User: The target is holo-[acyl-carrier-protein] synthase from Eubacteriales: MLIGIGTDILEIERMKKLVDNNKFMSTYYTVKEIEYINSKTNKSETACAIFCGKEAVSKAIGTGFSGFMPKDIEILHNLIGKPEVYLSEKAMQIAKKKGIETIHISLTHCKQYAAAFATAEGGI

The starting binder is a nanobody of 115 residues: QVQLVESGGGLVQAGGSLRLSCAASGFDSEYGPHYWYRQAPGKEREWVAAIMPALDRIEYADSVKGRFTISRDNAKNTVYLQMNSLKPEDTAVYYCYVFYGGDYWGQGTQVTVSA

This is the structural model for those sequences.
Amino acid sequence: MLIGIGTDILEIERMKKLVDNNKFMSTYYTVKEIEYINSKTNKSETACAIFCGKEAVSKAIGTGFSGFMPKDIEILHNLIGKPEVYLSEKAMQIAKKKGIETIHISLTHCKQYAAAFATAEGGI
Amino acid sequence: QVQLVESGGGLVQAGGSLRLSCAASGFDSEYGPHYWYRQAPGKEREWVAAIMPALDRIEYADSVKGRFTISRDNAKNTVYLQMNSLKPEDTAVYYCYVFYGGDYWGQGTQVTVSA
Repeated sequence: MLIGIGTDILEIERMKKLVDNNKFMSTYYTVKEIEYINSKTNKSETACAIFCGKEAVSKAIGTGFSGFMPKDIEILHNLIGKPEVYLSEKAMQIAKKKGIETIHISLTHCKQYAAAFATAEGGI
Repeated sequence: QVQLVESGGGLVQAGGSLRLSCAASGFDSEYGPHYWYRQAPGKEREWVAAIMPALDRIEYADSVKGRFTISRDNAKNTVYLQMNSLKPEDTAVYYCYVFYGGDYWGQGTQVTVSA
């Protein structure tokens, strides 16, 4: 059963000013996400898409920024490059209270924008 | 060190307005998320509003949406909460909160809304 959907879009130019600021990055991203972002040629595109993913997931859960810190929603890429969502224990408990069992995500970008779409699914 | 000082609380009649301030020192709050929380007597602390100025993002709790406005003055490193159309159920101690390499809470400011 579809419980929620979320989307987000963000200008990559905003992220260009921020990705080299260590305090900003450590506030919004996990260590594993930072390592992944720093491994990419275009760090600002990657960081922007991941942030959009975090916001899309929070909207799909129905909380937005409330109830979660950005770091509570971890977006990693598997061996074939597919993005996958991992929630902190606090975020997982909130999602379980809403009946959410599975979260799907898609990330994309063009020259100027990154965007994300998320679904929250659950029920029997 | 990071310090947060709230001000602007007080007693107001229902339907009135107040503006809370959260002055930050010891870091540039432009980058970190800022939150307002409130706690009524005998209740759990609840989230009210959030702002991420560098990312142009603002969110409100459903109970205050349309009545409260969060904003930031970059020059003063201060976050504001404009509270309009106040109701008795808005009576609480209001706290500002920042996460920036750690958890930082202000001391709280009392808001009392009389019928």

Where does it sit on the target?

Expert: It covers a hydrophobic patch formed by target L18, F24, Y28, F51, F65 and P70. Nearby are the target's acidic D8 and E55, its helix residues K23 and T27, and its loop residues S66 and M69. All three nanobody CDR loops take part, along with framework W47. Numbering is sequential along each chain and follows no antibody scheme. All structures and effects here are computed predictions, with no experiment to confirm them.

User: What does L55P do in the binder's CDR2?

Expert: It is expected to hurt badly. The leucine lies against target F24, Y28 and F51, whereas the proline variant cannot be placed reliably. Proline probably both shortens the reach to these rings and constrains the loop. The starting design remains the parent, meaning the best design so far, on which each variant is built.

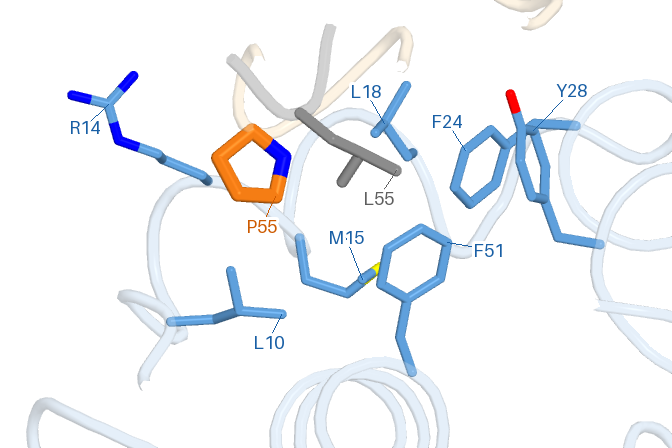
L55P near target F24, Y28 and F51, with the old side chain gray, the new one orange and target residues blue. Only one of the repeated predictions is pictured each time, with dashes for its possible hydrogen bonds; the text follows the consensus of the predictions, so the two can differ.

User: And R57H, in the same loop?

Expert: That ranks lower than the parent. Arginine forms salt bridges with target D8 and E55 and a hydrogen bond to the backbone of target I9. With histidine, the binding arrangement is uncertain. Being shorter and mostly neutral, it is probably a poor partner for those acids.

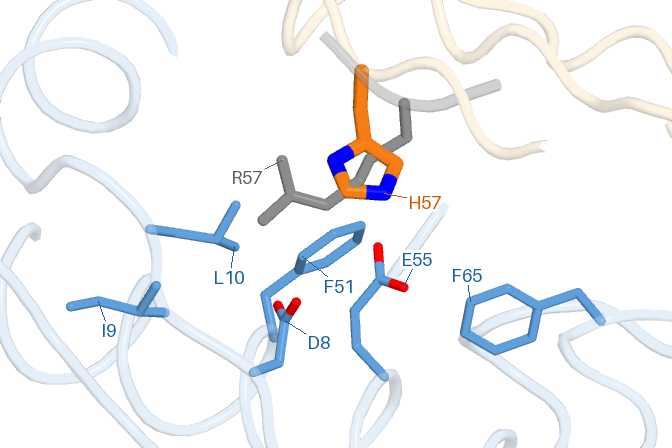
R57H with target D8, I9 and E55.

User: How does M52D fare?

Expert: The predicted effect is strongly negative. This CDR2 methionine nestles among target Y28, F51, F65 and P70, and aspartate yields no dependable model of the complex. A likely reason is the cost of taking a charge out of water into nonpolar surroundings.

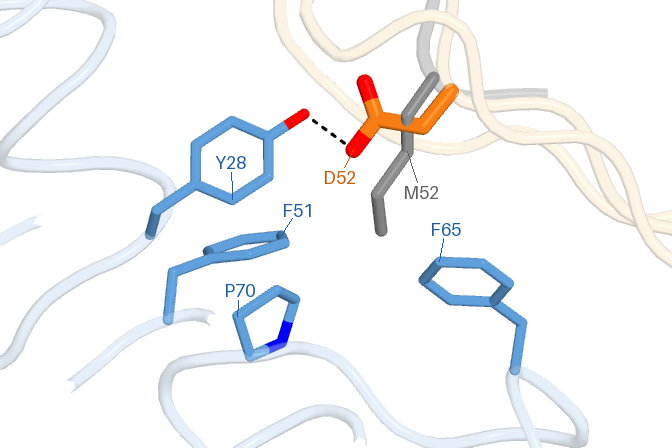
M52D among target Y28, F51, F65 and P70.

User: What about F99A in CDR3?

Expert: It ranks higher, so F99A is carried forward in the new parent. Both phenylalanine and alanine touch target M69, which suggests that the large ring is unnecessary there. The contacts do not show why the smaller residue is preferred.

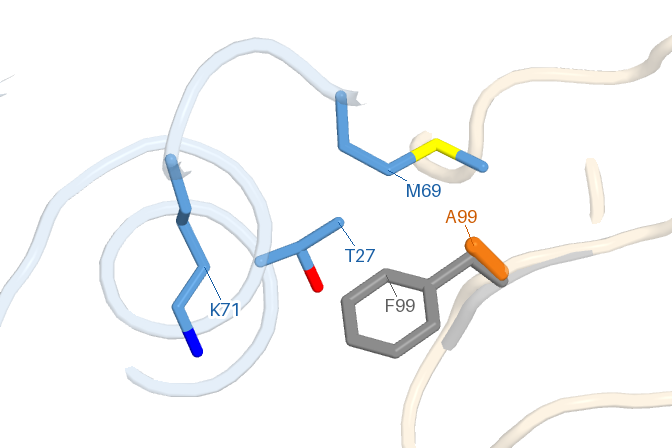
F99A beside target T27, M69 and K71.

User: What happens with L55D on that parent?

Expert: It is far inferior by the score. The parent's leucine contacts target L18, F24, Y28 and F51, while the aspartate variant has no trustworthy placement. Aspartate branches much as leucine does, so its charge is the likelier problem on this oily surface.

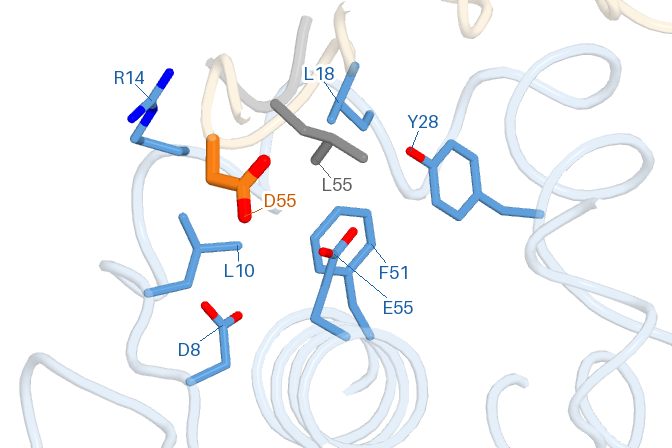
L55D with target L18, Y28 and F51.

User: How does R57L compare?

Expert: It is expected to hurt. Leucine rests against target F51 but gives up arginine's salt bridge to target D8 and hydrogen bond to the I9 backbone. Binder M52 also loses target F51, while binder A54 gains target F24. The new nonpolar contacts apparently cannot repay the polar ones.

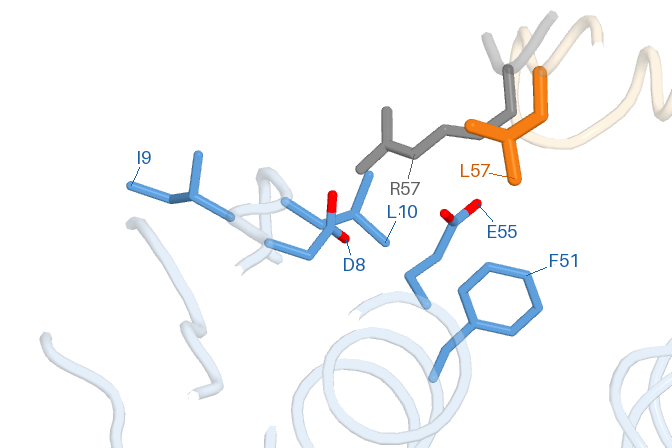
R57L near target D8, I9 and F51.

User: And proline there, R57P?

Expert: This variant also ranks lower. Proline only grazes target E55 and cannot reproduce the links to target D8 and I9, which probably accounts for the drop. Elsewhere, binder L55 trades target Y28 for M15, and binder Y97 leaves target M69.

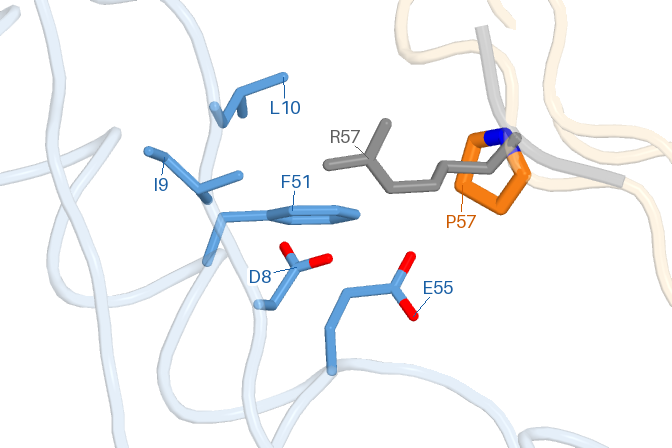
R57P alongside target D8, I9 and E55.

User: What does L55F do?

Expert: It ranks about level with the parent, and leucine stays. Phenylalanine keeps target L18, F24 and F51 and reaches L10 and M15, but loses Y28. Binder A54 and Y97 lose target L18 and M69 respectively, and binder R57 comes near the similarly charged target R14. The patch seems to accept a larger hydrophobe, with gains and losses cancelling.

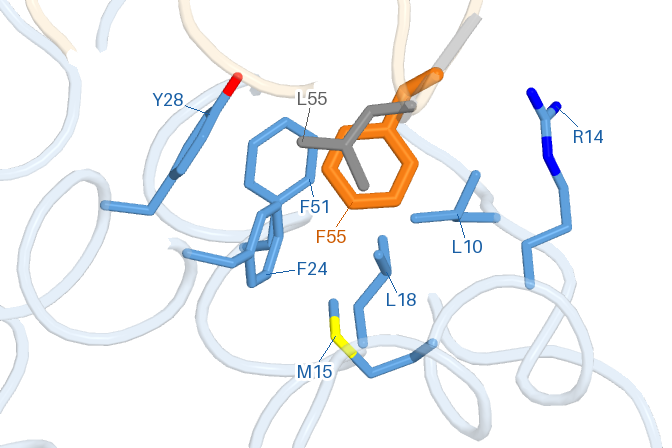
L55F among target L10, M15, L18, F24 and F51.

User: What is predicted for R57E?

Expert: A large negative effect. Arginine's bonds to target D8 and I9 give way to a carboxylate close to target D8 and E55, and several other packing contacts shift. Charge repulsion would explain why glutamate costs more than histidine, leucine or proline.

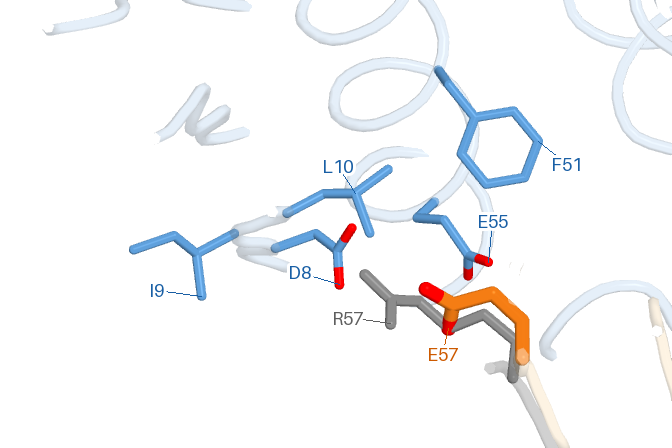
R57E next to target D8, I9 and E55.

User: How about M52F?

Expert: It is inferior by the score. Phenylalanine retains target Y28, F65 and P70 but misses F51, and binder L55 loses target Y28. Hydrophobicity alone seems insufficient here: flexible methionine may follow contours that a rigid ring cannot.

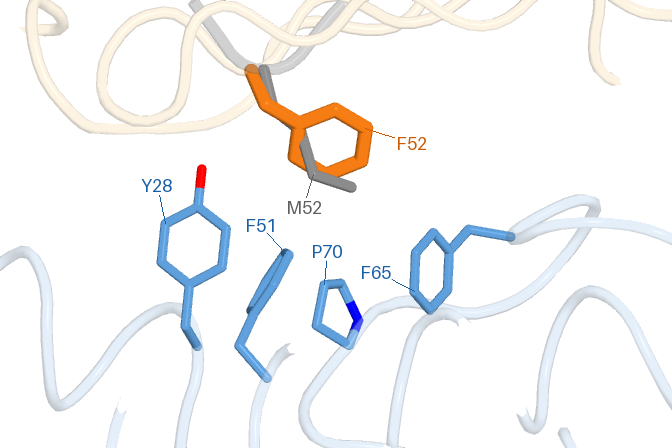
M52F with target Y28, F51, F65 and P70.

User: What does Y31Q do in CDR1?

Expert: The mutation is expected to hurt. Tyrosine leans on target L18, and its backbone hydrogen-bonds to target Y28. Glutamine merely brushes target L18, F24 and Y28, suggesting that a slender polar side chain covers this surface less well than a broad ring.

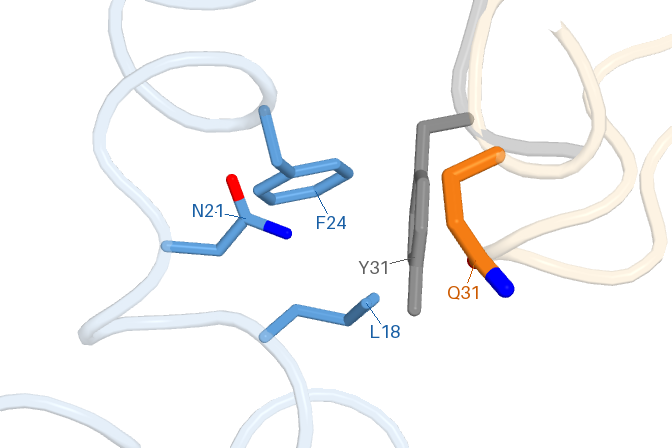
Y31Q near target L18, N21 and F24.

User: And G101P in CDR3?

Expert: It ranks lower. Glycine lightly touches target K23 and T27, while proline makes no consistent contact. Binder Y100 loses target K23, and binder A54 and Y97 lose packing too, although binder Y31 and P33 gain contacts. These scattered changes suggest that proline's restricted backbone alters how the nanobody sits.

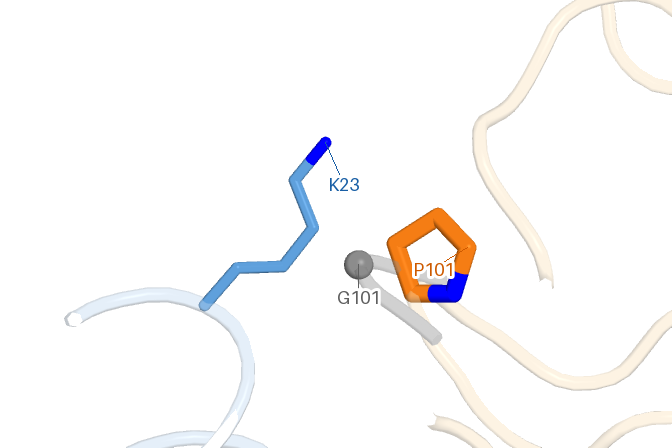
G101P with target K23.

User: How does P33A fare in CDR1?

Expert: The predicted effect is positive, making P33A+F99A the parent. Proline contacts target T27 and Y28, and alanine keeps only Y28. The backbone hydrogen bond to target Y28 moves from binder Y31 to G32, and binder Y100 loses target T27. Added packing cannot explain the gain, but removing proline may let the loop settle more comfortably.

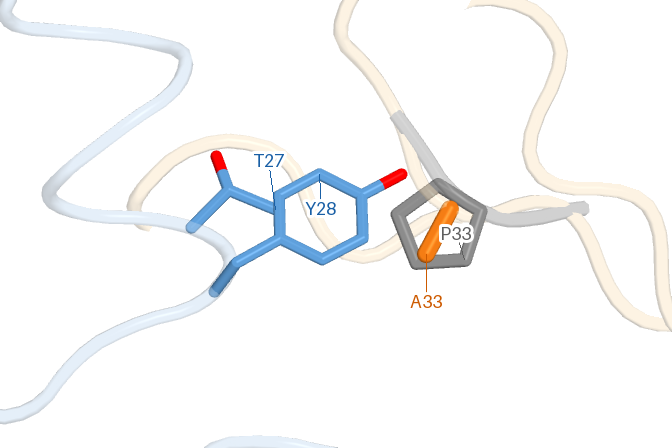
P33A beside target T27 and Y28.

User: What about L55I?

Expert: It ranks below the parent. Isoleucine keeps target Y28 and F51 but loses F24, and binder R57 loses both its hydrogen bond to target I9 and its contact with target F51. Since phenylalanine is tolerated here, the trouble may be isoleucine's branching right next to the backbone.

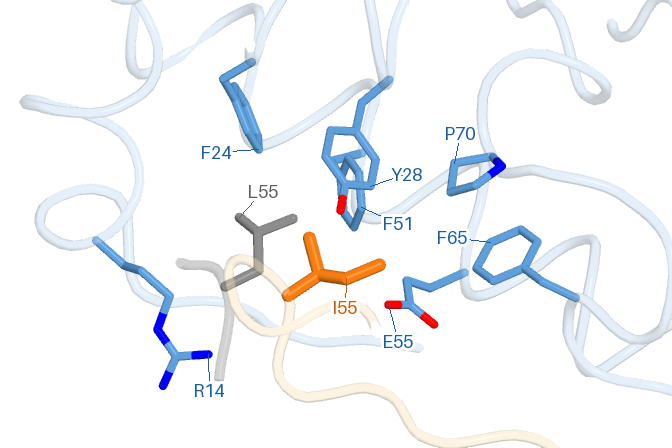
L55I among target F24, Y28 and F51.

User: What is the effect of Y35F?

Expert: It is essentially neutral, so the parent keeps tyrosine. Either ring at this CDR1 position lies against target M69, which suggests that the hydroxyl contributes little.

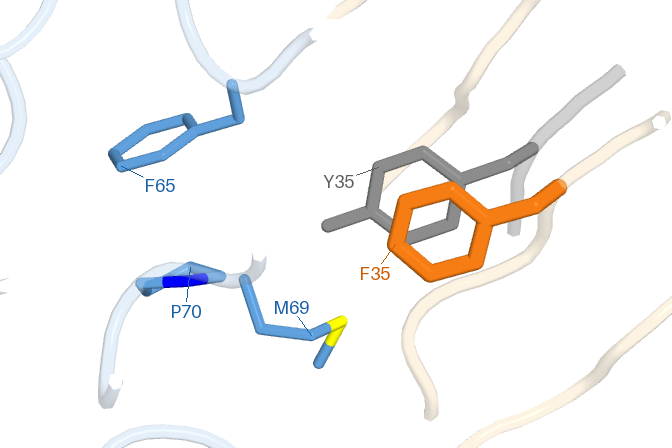
Y35F near target F65, M69 and P70.

User: And A33I?

Expert: It is superior by the score, and the parent now carries I33 with A99. Alanine reaches only target Y28, whereas isoleucine spans T27, Y28 and P70. That broader nonpolar packing appears to outweigh losing binder G32's hydrogen bond to target Y28 and binder R57's contact with target F51.

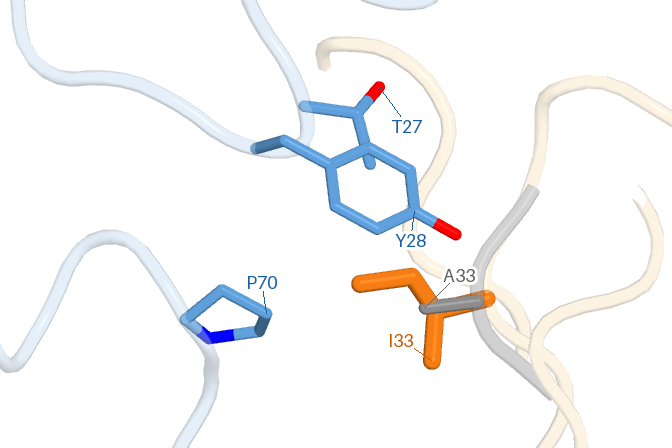
A33I with target T27, Y28 and P70.

User: How does M52R compare?

Expert: It is expected to hurt. Arginine gains a salt bridge to target E55 and keeps Y28 and F65, but gives up F51 and P70. Binder Y31 and A54 also lose packing, including on target F24. An extra charge pair seems a poor exchange for methionine's nonpolar fit.

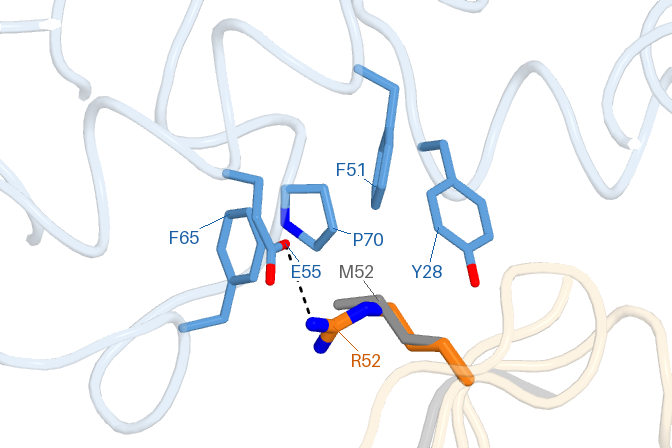
M52R among target Y28, F51, E55, F65 and P70.

User: What happens with I33Q?

Expert: The predicted effect is negative. Glutamine still meets target T27, Y28 and P70 and adds a hydrogen bond to the T27 backbone, while binder D56 gains a salt bridge to target R14. However, binder Y31 loses target N21, and binder A54 loses target F24. The contacts give no clear explanation, though partly burying an amide may cost more than its hydrogen bond returns.

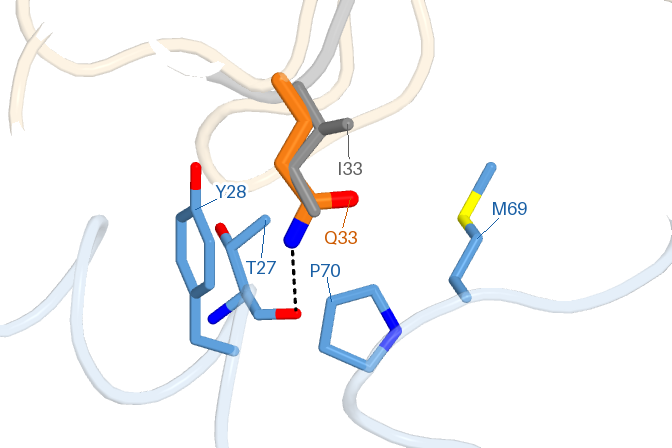
I33Q beside target T27, Y28, M69 and P70.

User: What does G32N do?

Expert: It ranks lower. Glycine and asparagine both only skim target Y28, so contacts do not account for the difference. CDR1 may rely on glycine's backbone freedom here.

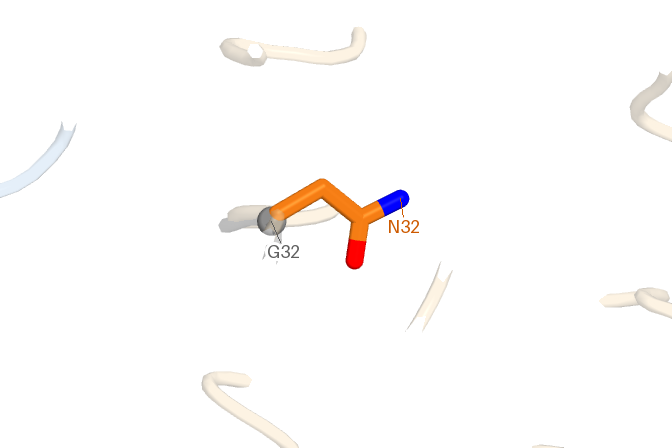
G32N on the binder, with no target residue near enough to be drawn.

User: Which design ranks highest overall?

Expert: The one carrying P33I+F99A relative to the start. It ranks far higher than the starting nanobody, and its interface is predicted with confidence.

Its sequence is: QVQLVESGGGLVQAGGSLRLSCAASGFDSEYGIHYWYRQAPGKEREWVAAIMPALDRIEYADSVKGRFTISRDNAKNTVYLQMNSLKPEDTAVYYCYVAYGGDYWGQGTQVTVSA

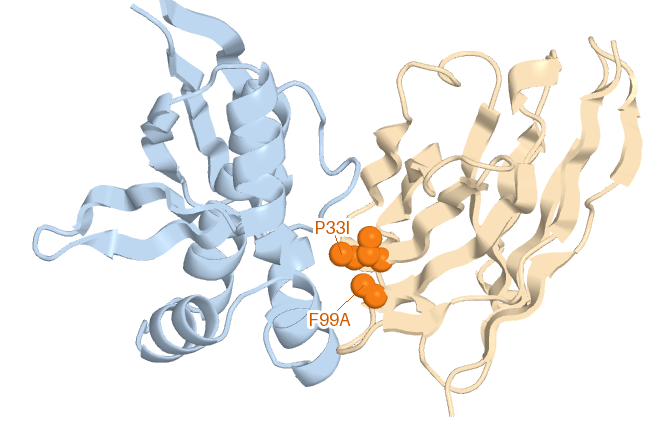
The whole final complex, with the target pale blue, the binder pale orange and the side chains of P33I+F99A as orange spheres.

User: What does this target want from a binder?

Expert: The predictions favor well-fitted nonpolar side chains over the target's aromatic patch, with a positive charge beside them. In CDR2, that means flexible M52 against target Y28, F51, F65 and P70, and leucine or phenylalanine at binder position 55 against target L18, F24 and F51. Binder R57 supplies the charge for target D8 and E55 and the hydrogen bond to the I9 backbone, and it outranks every replacement tried.

In CDR1, they favor tyrosine at 31, glycine at 32 and isoleucine at 33, where it reaches target T27, Y28 and P70. Around target M69, tyrosine and phenylalanine serve about equally at binder position 35, and alanine is preferred to phenylalanine at 99.

The clearest things to avoid in the binder are acidic residues at 52, 55 or 57 and proline at 55. Proline at 57 or 101, glutamine at 31 or 33, phenylalanine or arginine at 52, and isoleucine at 55 are also expected to hurt. At 33 and 52, nonpolar fit appears to matter more for predicted binding than an added hydrogen bond or salt bridge.